Substitutions in a minibinder against a Panacea domain protein

The target is a bacterial antitoxin SocA-like Panacea domain-containing protein.

Target sequence: MLKRLDAILKLIKKIGDSVGKTFIQKGIYILQEGLKEDLGYSFKLYIYGPYSNDLASDIDTLQDIGFIKVDYDPGGYGYLIGITQKGRKFLNDKSIENSVPMEKIDKIISLLEGGGVKKMELLGTLLYFSKLSNKDKEIKELVNYVKPHFSEKDIESGLDLLKKEEIVK

Starting binder sequence: MIFFDKPDKKFMKKYKKKSIKQFKKSLKIILELFEELYEMKKDGKISDEEFEEILELLISALLLLLKIAYERIFKAR

The two are predicted to dock like this:
């Protein structure tokens, strides 16, 4: 349990107040399934990529206990999530500091290469299908079929990035 | 997207049921955090000062959770 909360809070702290719940879902998916940090979440593929109901519930708990704040942004992306001072205090205690290596959180951010929510969606979807098939052609075709708004070029460079970073074989 | 023009009795019953379910999950998490804190202190992994700081944080978290649960479950119409 501490490891789950540590992972979520570290990801939110690193990104800042500019992202919503969907981004957190994809970031934690890549952490668990791509970078092999065992958090015990079960993910299913939904229209916006991998999603876990247990992770959504843990995010709600973090809000309810005052470790994160969730604000509605009527001008844009729905909900904006940020870490609170209580959340920062929880992360800074020695007892939980080593649950998830910060280098893995940094790796997730580096994979975006300056992109945003759409890049995270693409990488999460590619990773999901790479666990169902080891054939690059099949993976790319599946991503193109379920996510037609991504170009073939974006899909290919995303898969190449995940291979370069040794997240996909 | 959440929309509710007029909450009715059936909707409010479902809302309270969902709120109780979420409260139970959140309470379980807080109790597990207290248990992990106890084990860390018992194993000598944290100092008395660290234990008191984390304990105060968890008590504050529990009180906020209880306040929010009371508002959602008992004060909701």
């Amino acid at each position: 349990m501490l490891k789950r909360l540590d992972a979520i809070l570290k990801l939110i702290k690193k990104i800042g107040d500019s992202v919503g719940k969907t981004f957190i879902q994809k970031g934690i998916y890549i952490l668990q399934e791509g970078l092999k940090e065992d958090l015990g979440y079960s993910f299913k593929l939904y229209i916006y990529g991998p999603y876990s109901n247990d992770l959504a519930s843990d995010i709600d708990t973090l809000q309810d206990i005052g470790f994160i704040k969730v604000d509605y942004d009527p001008g844009g992306y729905g909900y904006l999530i940020g870490i609170t001072q209580k959340g920062r205090k929880f992360l800074n205690d020695k007892s939980i500091e080593n649950s998830v290596p910060m280098e893995k959180i940094d790796k997730i951010i580096s994979l975006l290469e300056g992109g945003g929510v759409k890049k995270m969606e693409l990488l999460g979807t590619l990773l999901y299908f790479s666990k169902l098939s080891n054939k690059d052609k099949e993976i790319k075709e599946l991503v193109n079929y379920v996510k037609p708004h991504f170009s073939e070029k974006d899909i290919e460079s995303g898969l190449d990035l995940l291979k370069k970073e040794e997240i996909v074989k | 997207m959440i929309f509710f023009d007029k909450p009715d009795k059936k909707f409010m019953k479902k809302y309270k049921k969902k709120s109780i379910k979420q409260f139970k999950k959140s309470l379980k998490i807080i109790l597990e955090l207290f248990e992990e804190l106890y084990e860390m202190k018992k194993d000598g992994k944290i100092s008395d000062e660290e234990f008191e700081e984390i304990l105060e944080l968890l008590i504050s978290a529990l009180l906020l959770l209880l306040k929010i649960a009371y508002e959602r479950i008992f004060k909701a119409r």

All structures and outcomes described here are computed predictions that have not been checked by experiment.

The first mutant is Lys25→Pro/Leu57→Ala. Lys25, in the binder's first helix, only grazes target Ser57, while Leu57, in the second, rests against target Phe67, Lys86 and Phe90. The modelled interaction gets weaker, and no reliable binding pose emerges. Proline may disrupt the helix and alanine may leave a hydrophobic gap, but their effects cannot be separated.

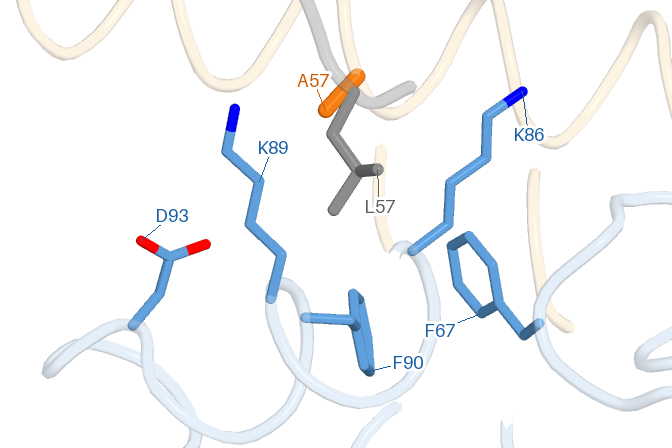
Leu57→Ala on the earlier pose, with the old side chain gray, the new one orange, and target residues including Phe67, Lys86 and Phe90 blue. Each close-up shows one of several predicted models, with close polar atoms joined by dashes; the text goes by what most predictions agree on, which may be fewer bonds.

Glu36→Lys reverses the charge of a binder residue lying against target Leu2. This is expected to reduce affinity. The binder's placement becomes uncertain, perhaps because lysine is unwelcome near the positively charged amino terminus of the target chain.

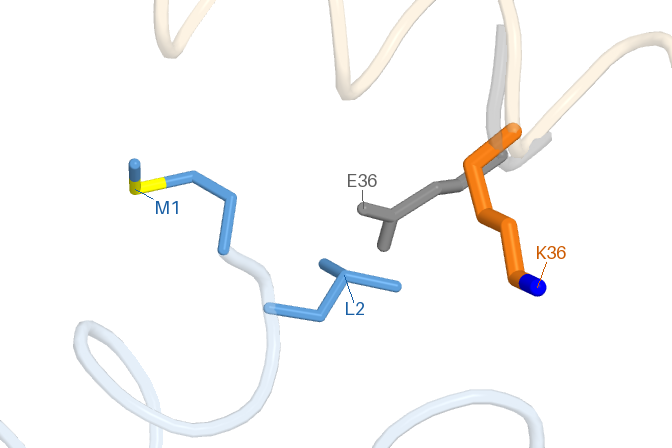
Glu36→Lys on the earlier pose, beside target Met1 and Leu2.

In Ile2→Thr/Met40→Ile/Ala61→Met, binder Ile2 starts with no steady contact, Met40 touches target Ser95, and Ala61 touches target Ile65. Predicted affinity is about the same, so the starting design is retained. The pose differs, however: Thr2 and Ile40 have no steady partners, and Met61 meets target Phe129, Leu132 and Leu142. The long methionine may suit that hydrophobic patch better than the original site.

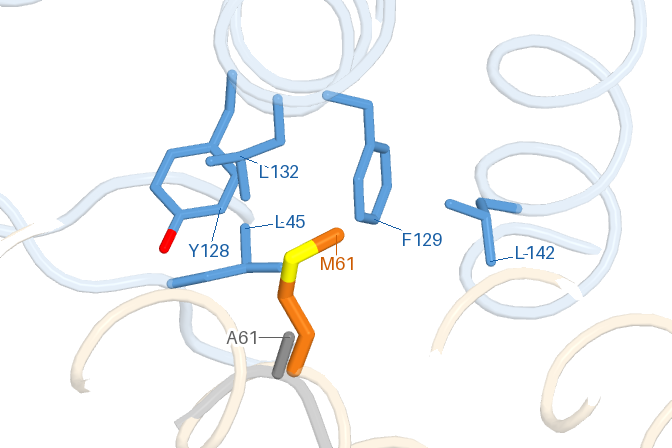
Ala61→Met near target Phe129, Leu132 and Leu142, with the old binder laid onto the new pose.

Leu64→Thr puts a smaller, polar residue where the binder's leucine contacts target Asp64 and Ile65. The modelled interaction gets stronger, making this the best design so far. Threonine still touches target Ile65 and adds a hydrogen bond to target Lys86. Its methyl and hydroxyl groups probably suit this mix of hydrophobic and charged neighbours.

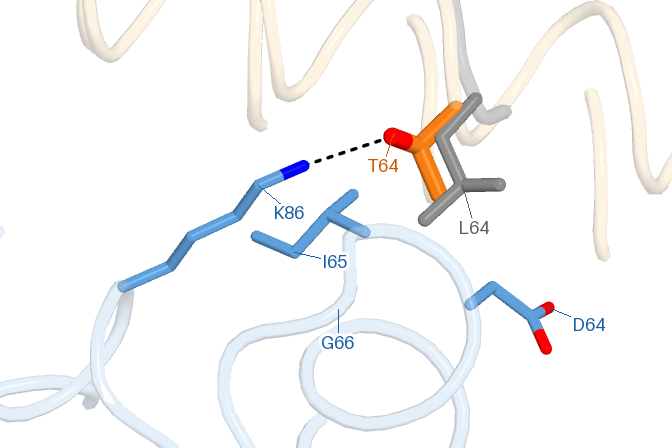
Leu64→Thr among target Asp64, Ile65 and Lys86.

Lys25→Tyr/Ala61→Trp brings two aromatic side chains into the binder. Lys25 lightly brushes target Ser57, and Ala61 now sits against target Phe67. A large loss of affinity is predicted, with no dependable pose. Tryptophan may be too bulky for alanine's space, though the tyrosine could also contribute.

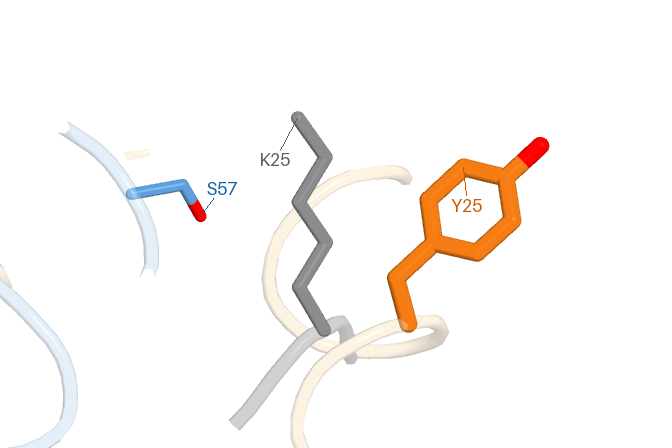
Lys25→Tyr on the earlier pose, beside target Ser57.

Leu33→Thr/Ala61→Val alters the binder's leucine against target Leu2 and Leu5 and its alanine against target Phe67. The modelled interaction becomes much weaker, and the binder cannot be placed with confidence. Lost hydrophobic contact at position 33, crowding at 61, or both could be responsible.

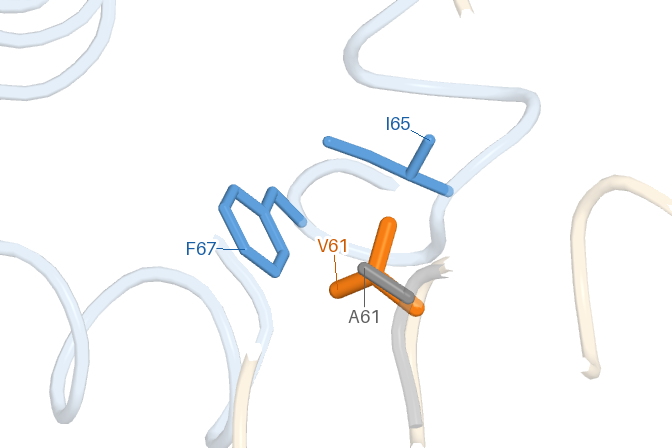
Ala61→Val on the earlier pose, beside target Ile65 and Phe67.

Ile68→Thr changes a binder residue that just reaches target Asp64. The substitution is expected to enhance affinity and is carried forward. Threonine's contact with that aspartate is equally slight, while binder Lys45 gains a contact with target Glu97. A polar group may be more comfortable beside a carboxylate, but the local contacts do not explain the gain.

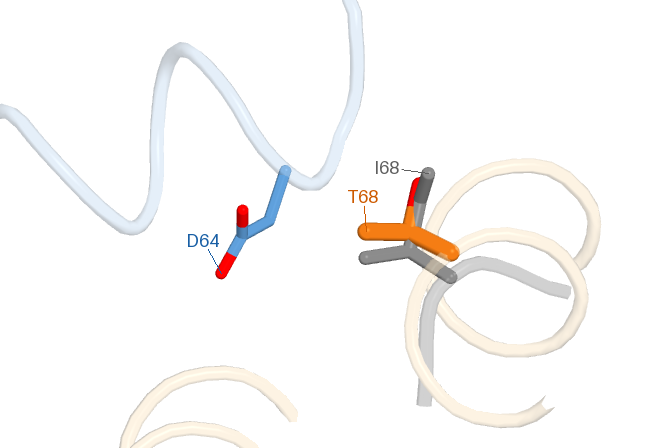
Ile68→Thr next to target Asp64.

Ser26→Asn enlarges a binder side chain that nestles against target Thr61 and hydrogen-bonds to it. Predicted affinity falls. Asparagine keeps those contacts and adds a bond to target Asp64, and binder Lys25 gains one to target Ser57. However, binder Gln22 loses its bond to the backbone of that serine, and binder Ile46 leaves target Ser95. The larger residue may shift the binder enough to outweigh the new bonds.

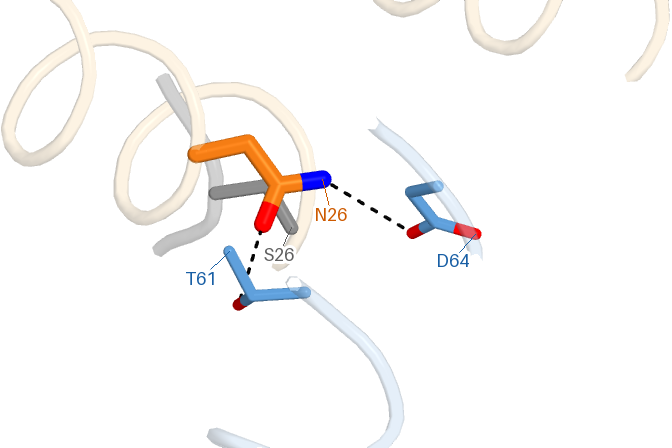
Ser26→Asn with target Thr61 and Asp64.

The next mutant is Ser26→His/Ile46→Glu/Leu65→Tyr. Binder Ser26 bonds to target Thr61, Ile46 touches target Ser95, and Leu65 shares a backbone hydrogen bond with target Asp64. Together the substitutions are expected to reduce affinity sharply. No clear pose is found; crowding by histidine is plausible, but either other change could matter.

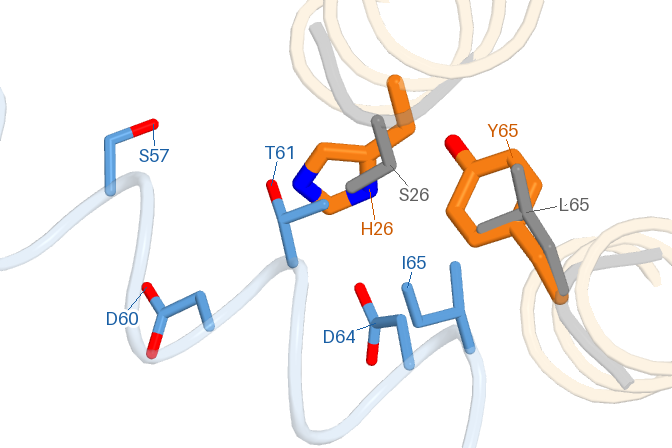
Ser26→His/Leu65→Tyr near target Asp60, Thr61, Asp64 and Ile65.

Ser26→Asn/Lys45→Glu/Arg72→Lys changes the same serine and two salt-bridging binder residues, Lys45 paired with target Glu97 and Arg72 with target Asp64. The modelled interaction is far weaker and its geometry unresolved. Asparagine is already unfavorable alone; in addition, Glu45 may repel target Glu97, and lysine may not reproduce arginine's reach.

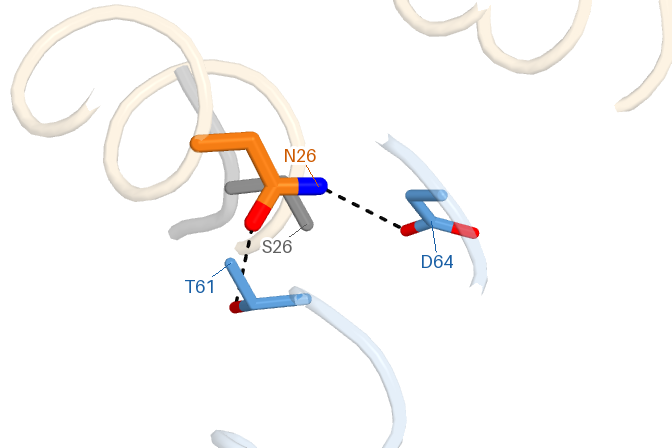
Ser26→Asn beside target Thr61 and Asp64.

In Ile29→Val/Glu53→Ser/Ile54→Leu, binder Ile29 initially lies against target Met1 and Thr61, Glu53 skims target Lys89, and Ile54 contacts target Asp93. Predicted affinity rises, and all three substitutions are kept. Val29 retains its partners, Ser53 hydrogen-bonds to target Lys89 and Asp93, and Leu54 touches target Asp93 and Lys94. Elsewhere, binder Ser26 gains a bond to target Asp64 and binder Glu32 and Leu33 reach target Met1, while binder Gln22 and Ile46 lose their contacts with target Ser57 and Ser95, respectively. Replacing a negative charge with a hydroxyl near target Asp93 may help, although no mutant isolates that change.

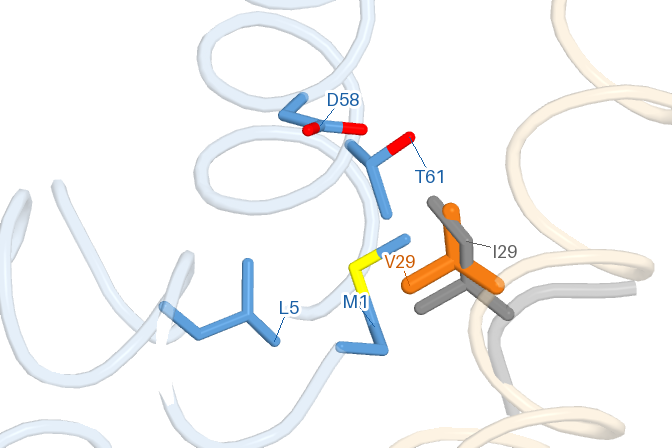
Ile29→Val among target Met1, Leu5, Asp58 and Thr61.

Leu54→Thr makes the binder residue against target Asp93 and Lys94 polar. The modelled interaction is essentially unchanged, so leucine stays. Threonine hydrogen-bonds to target Asp93 and Ser95, and binder Ile46 regains contact with that serine. These gains may roughly offset the lost leucine packing.

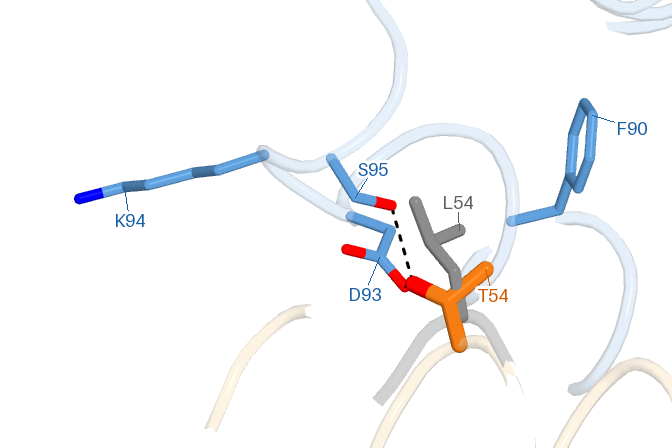
Leu54→Thr with target Phe90, Asp93, Lys94 and Ser95.

Val29→Gln/Leu33→Met/Ala61→Val changes three nonpolar binder residues. Val29 touches target Met1 and Thr61, Leu33 touches target Met1, Leu2 and Leu5, and Ala61 touches target Ile65 and Phe67. Expected affinity drops steeply, leaving no trustworthy pose. These close contacts may not accommodate longer, more polar or more branched side chains. Both mutants carrying Val61 fare badly, but neither tests it alone.

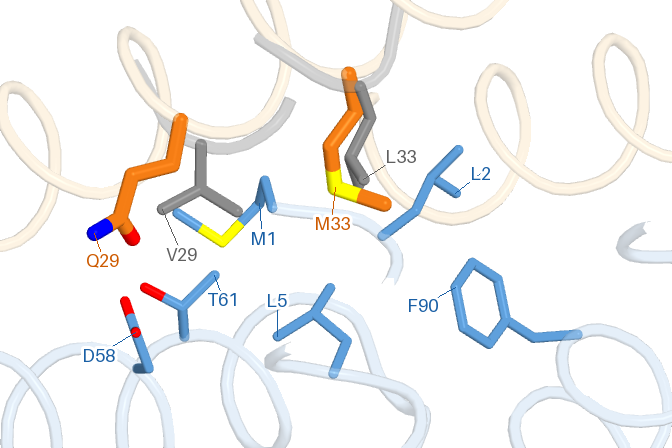
Val29→Gln/Leu33→Met on the earlier pose, near target Met1, Leu2, Leu5 and Thr61.

Ser26→Tyr places an aromatic ring where the binder's serine hydrogen-bonds to target Thr61 and Asp64. The modelled interaction gets much weaker, and the binder has no well-defined placement. Taken with the asparagine and histidine mutants, this suggests that position 26 has little room to spare.

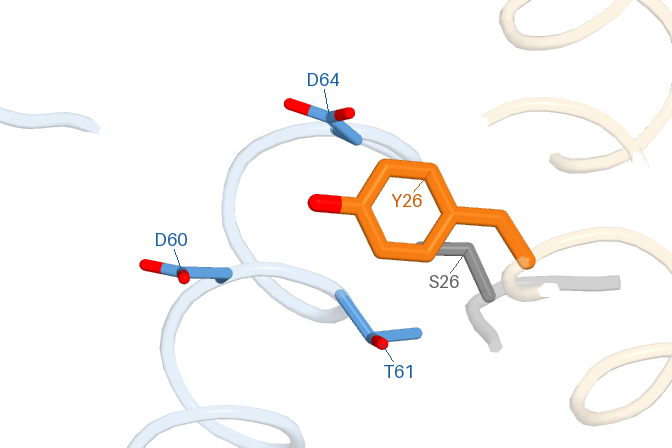
Ser26→Tyr near target Asp60, Thr61 and Asp64.

Leu57→Ile/Ser60→Asp changes the binder's leucine against target Phe67, Lys89 and Phe90 and its serine hydrogen-bonded to target Lys86. The pair is expected to enhance affinity and is kept. Ile57 contacts target Lys89, Phe90 and Asp93, and binder Asp60 forms a salt bridge with target Lys86. Binder Leu54 also reaches target Phe90, although binder Lys45 parts from target Glu97 and binder Ser53 loses its bond to target Lys89. The charge pairing, the repacking, or both may account for the gain.

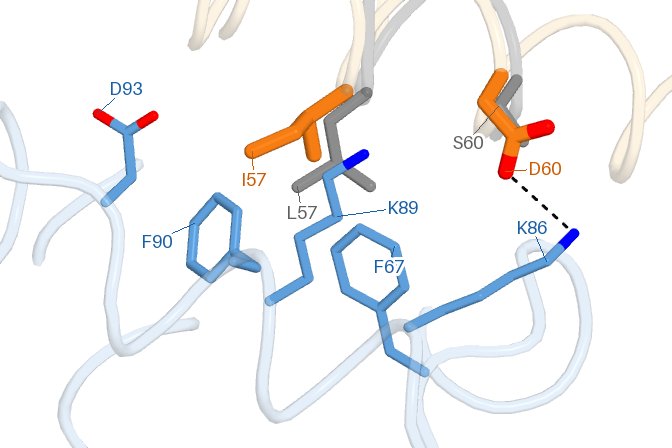
Leu57→Ile/Ser60→Asp with target Phe67, Lys86, Lys89, Phe90 and Asp93.

The best design overall carries Ile29→Val/Glu53→Ser/Ile54→Leu/Leu57→Ile/Ser60→Asp/Leu64→Thr/Ile68→Thr, and its modelled interaction is far stronger than that of the starting binder.

Final binder sequence: MIFFDKPDKKFMKKYKKKSIKQFKKSLKVILELFEELYEMKKDGKISDEEFESLLEILIDALLTLLKTAYERIFKAR

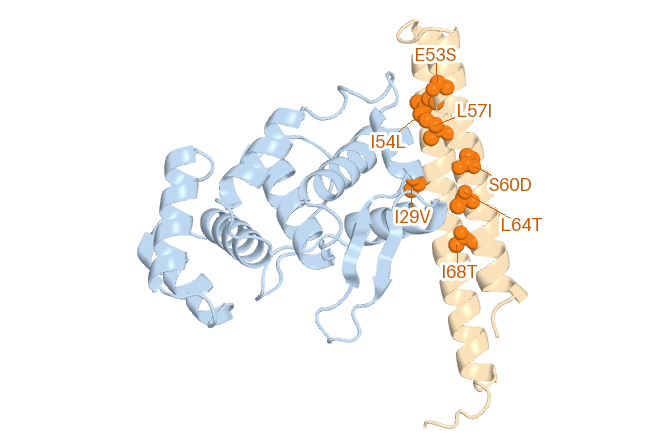
The final complex, with the target pale blue, the binder pale orange, and side chains that differ from the start as orange spheres.

Against this target, the predictions favor two helices with a hydrophobic center. Binder Val29 and Leu33 cover the target's amino-terminal region, binder Ile30 and Ala61 meet the patch formed by target Ile65 and Phe67, and binder Leu54 and Ile57 rest on target Phe90. Position 54 also tolerates threonine.

Around that center, they favor small hydroxyl-bearing residues on the binder: Ser26 for target Thr61 and Asp64, Ser53 for target Asp93, Thr64 for target Lys86, and Thr68, which in the final complex bonds to the backbone of target Asp64. Complementary charges complete the interface, with binder Asp60 facing target Lys86, binder Arg72 facing target Asp64, and binder Glu36 bonding to the backbone of target Met1 and Leu2.

The predictions disfavor larger residues at binder position 26 and lysine at 36. Less certainly, because the evidence comes from combined substitutions, they also disfavor extra bulk at 61 in this pose, polar residues at 29 or 33, alanine at 57, and proline within the first helix.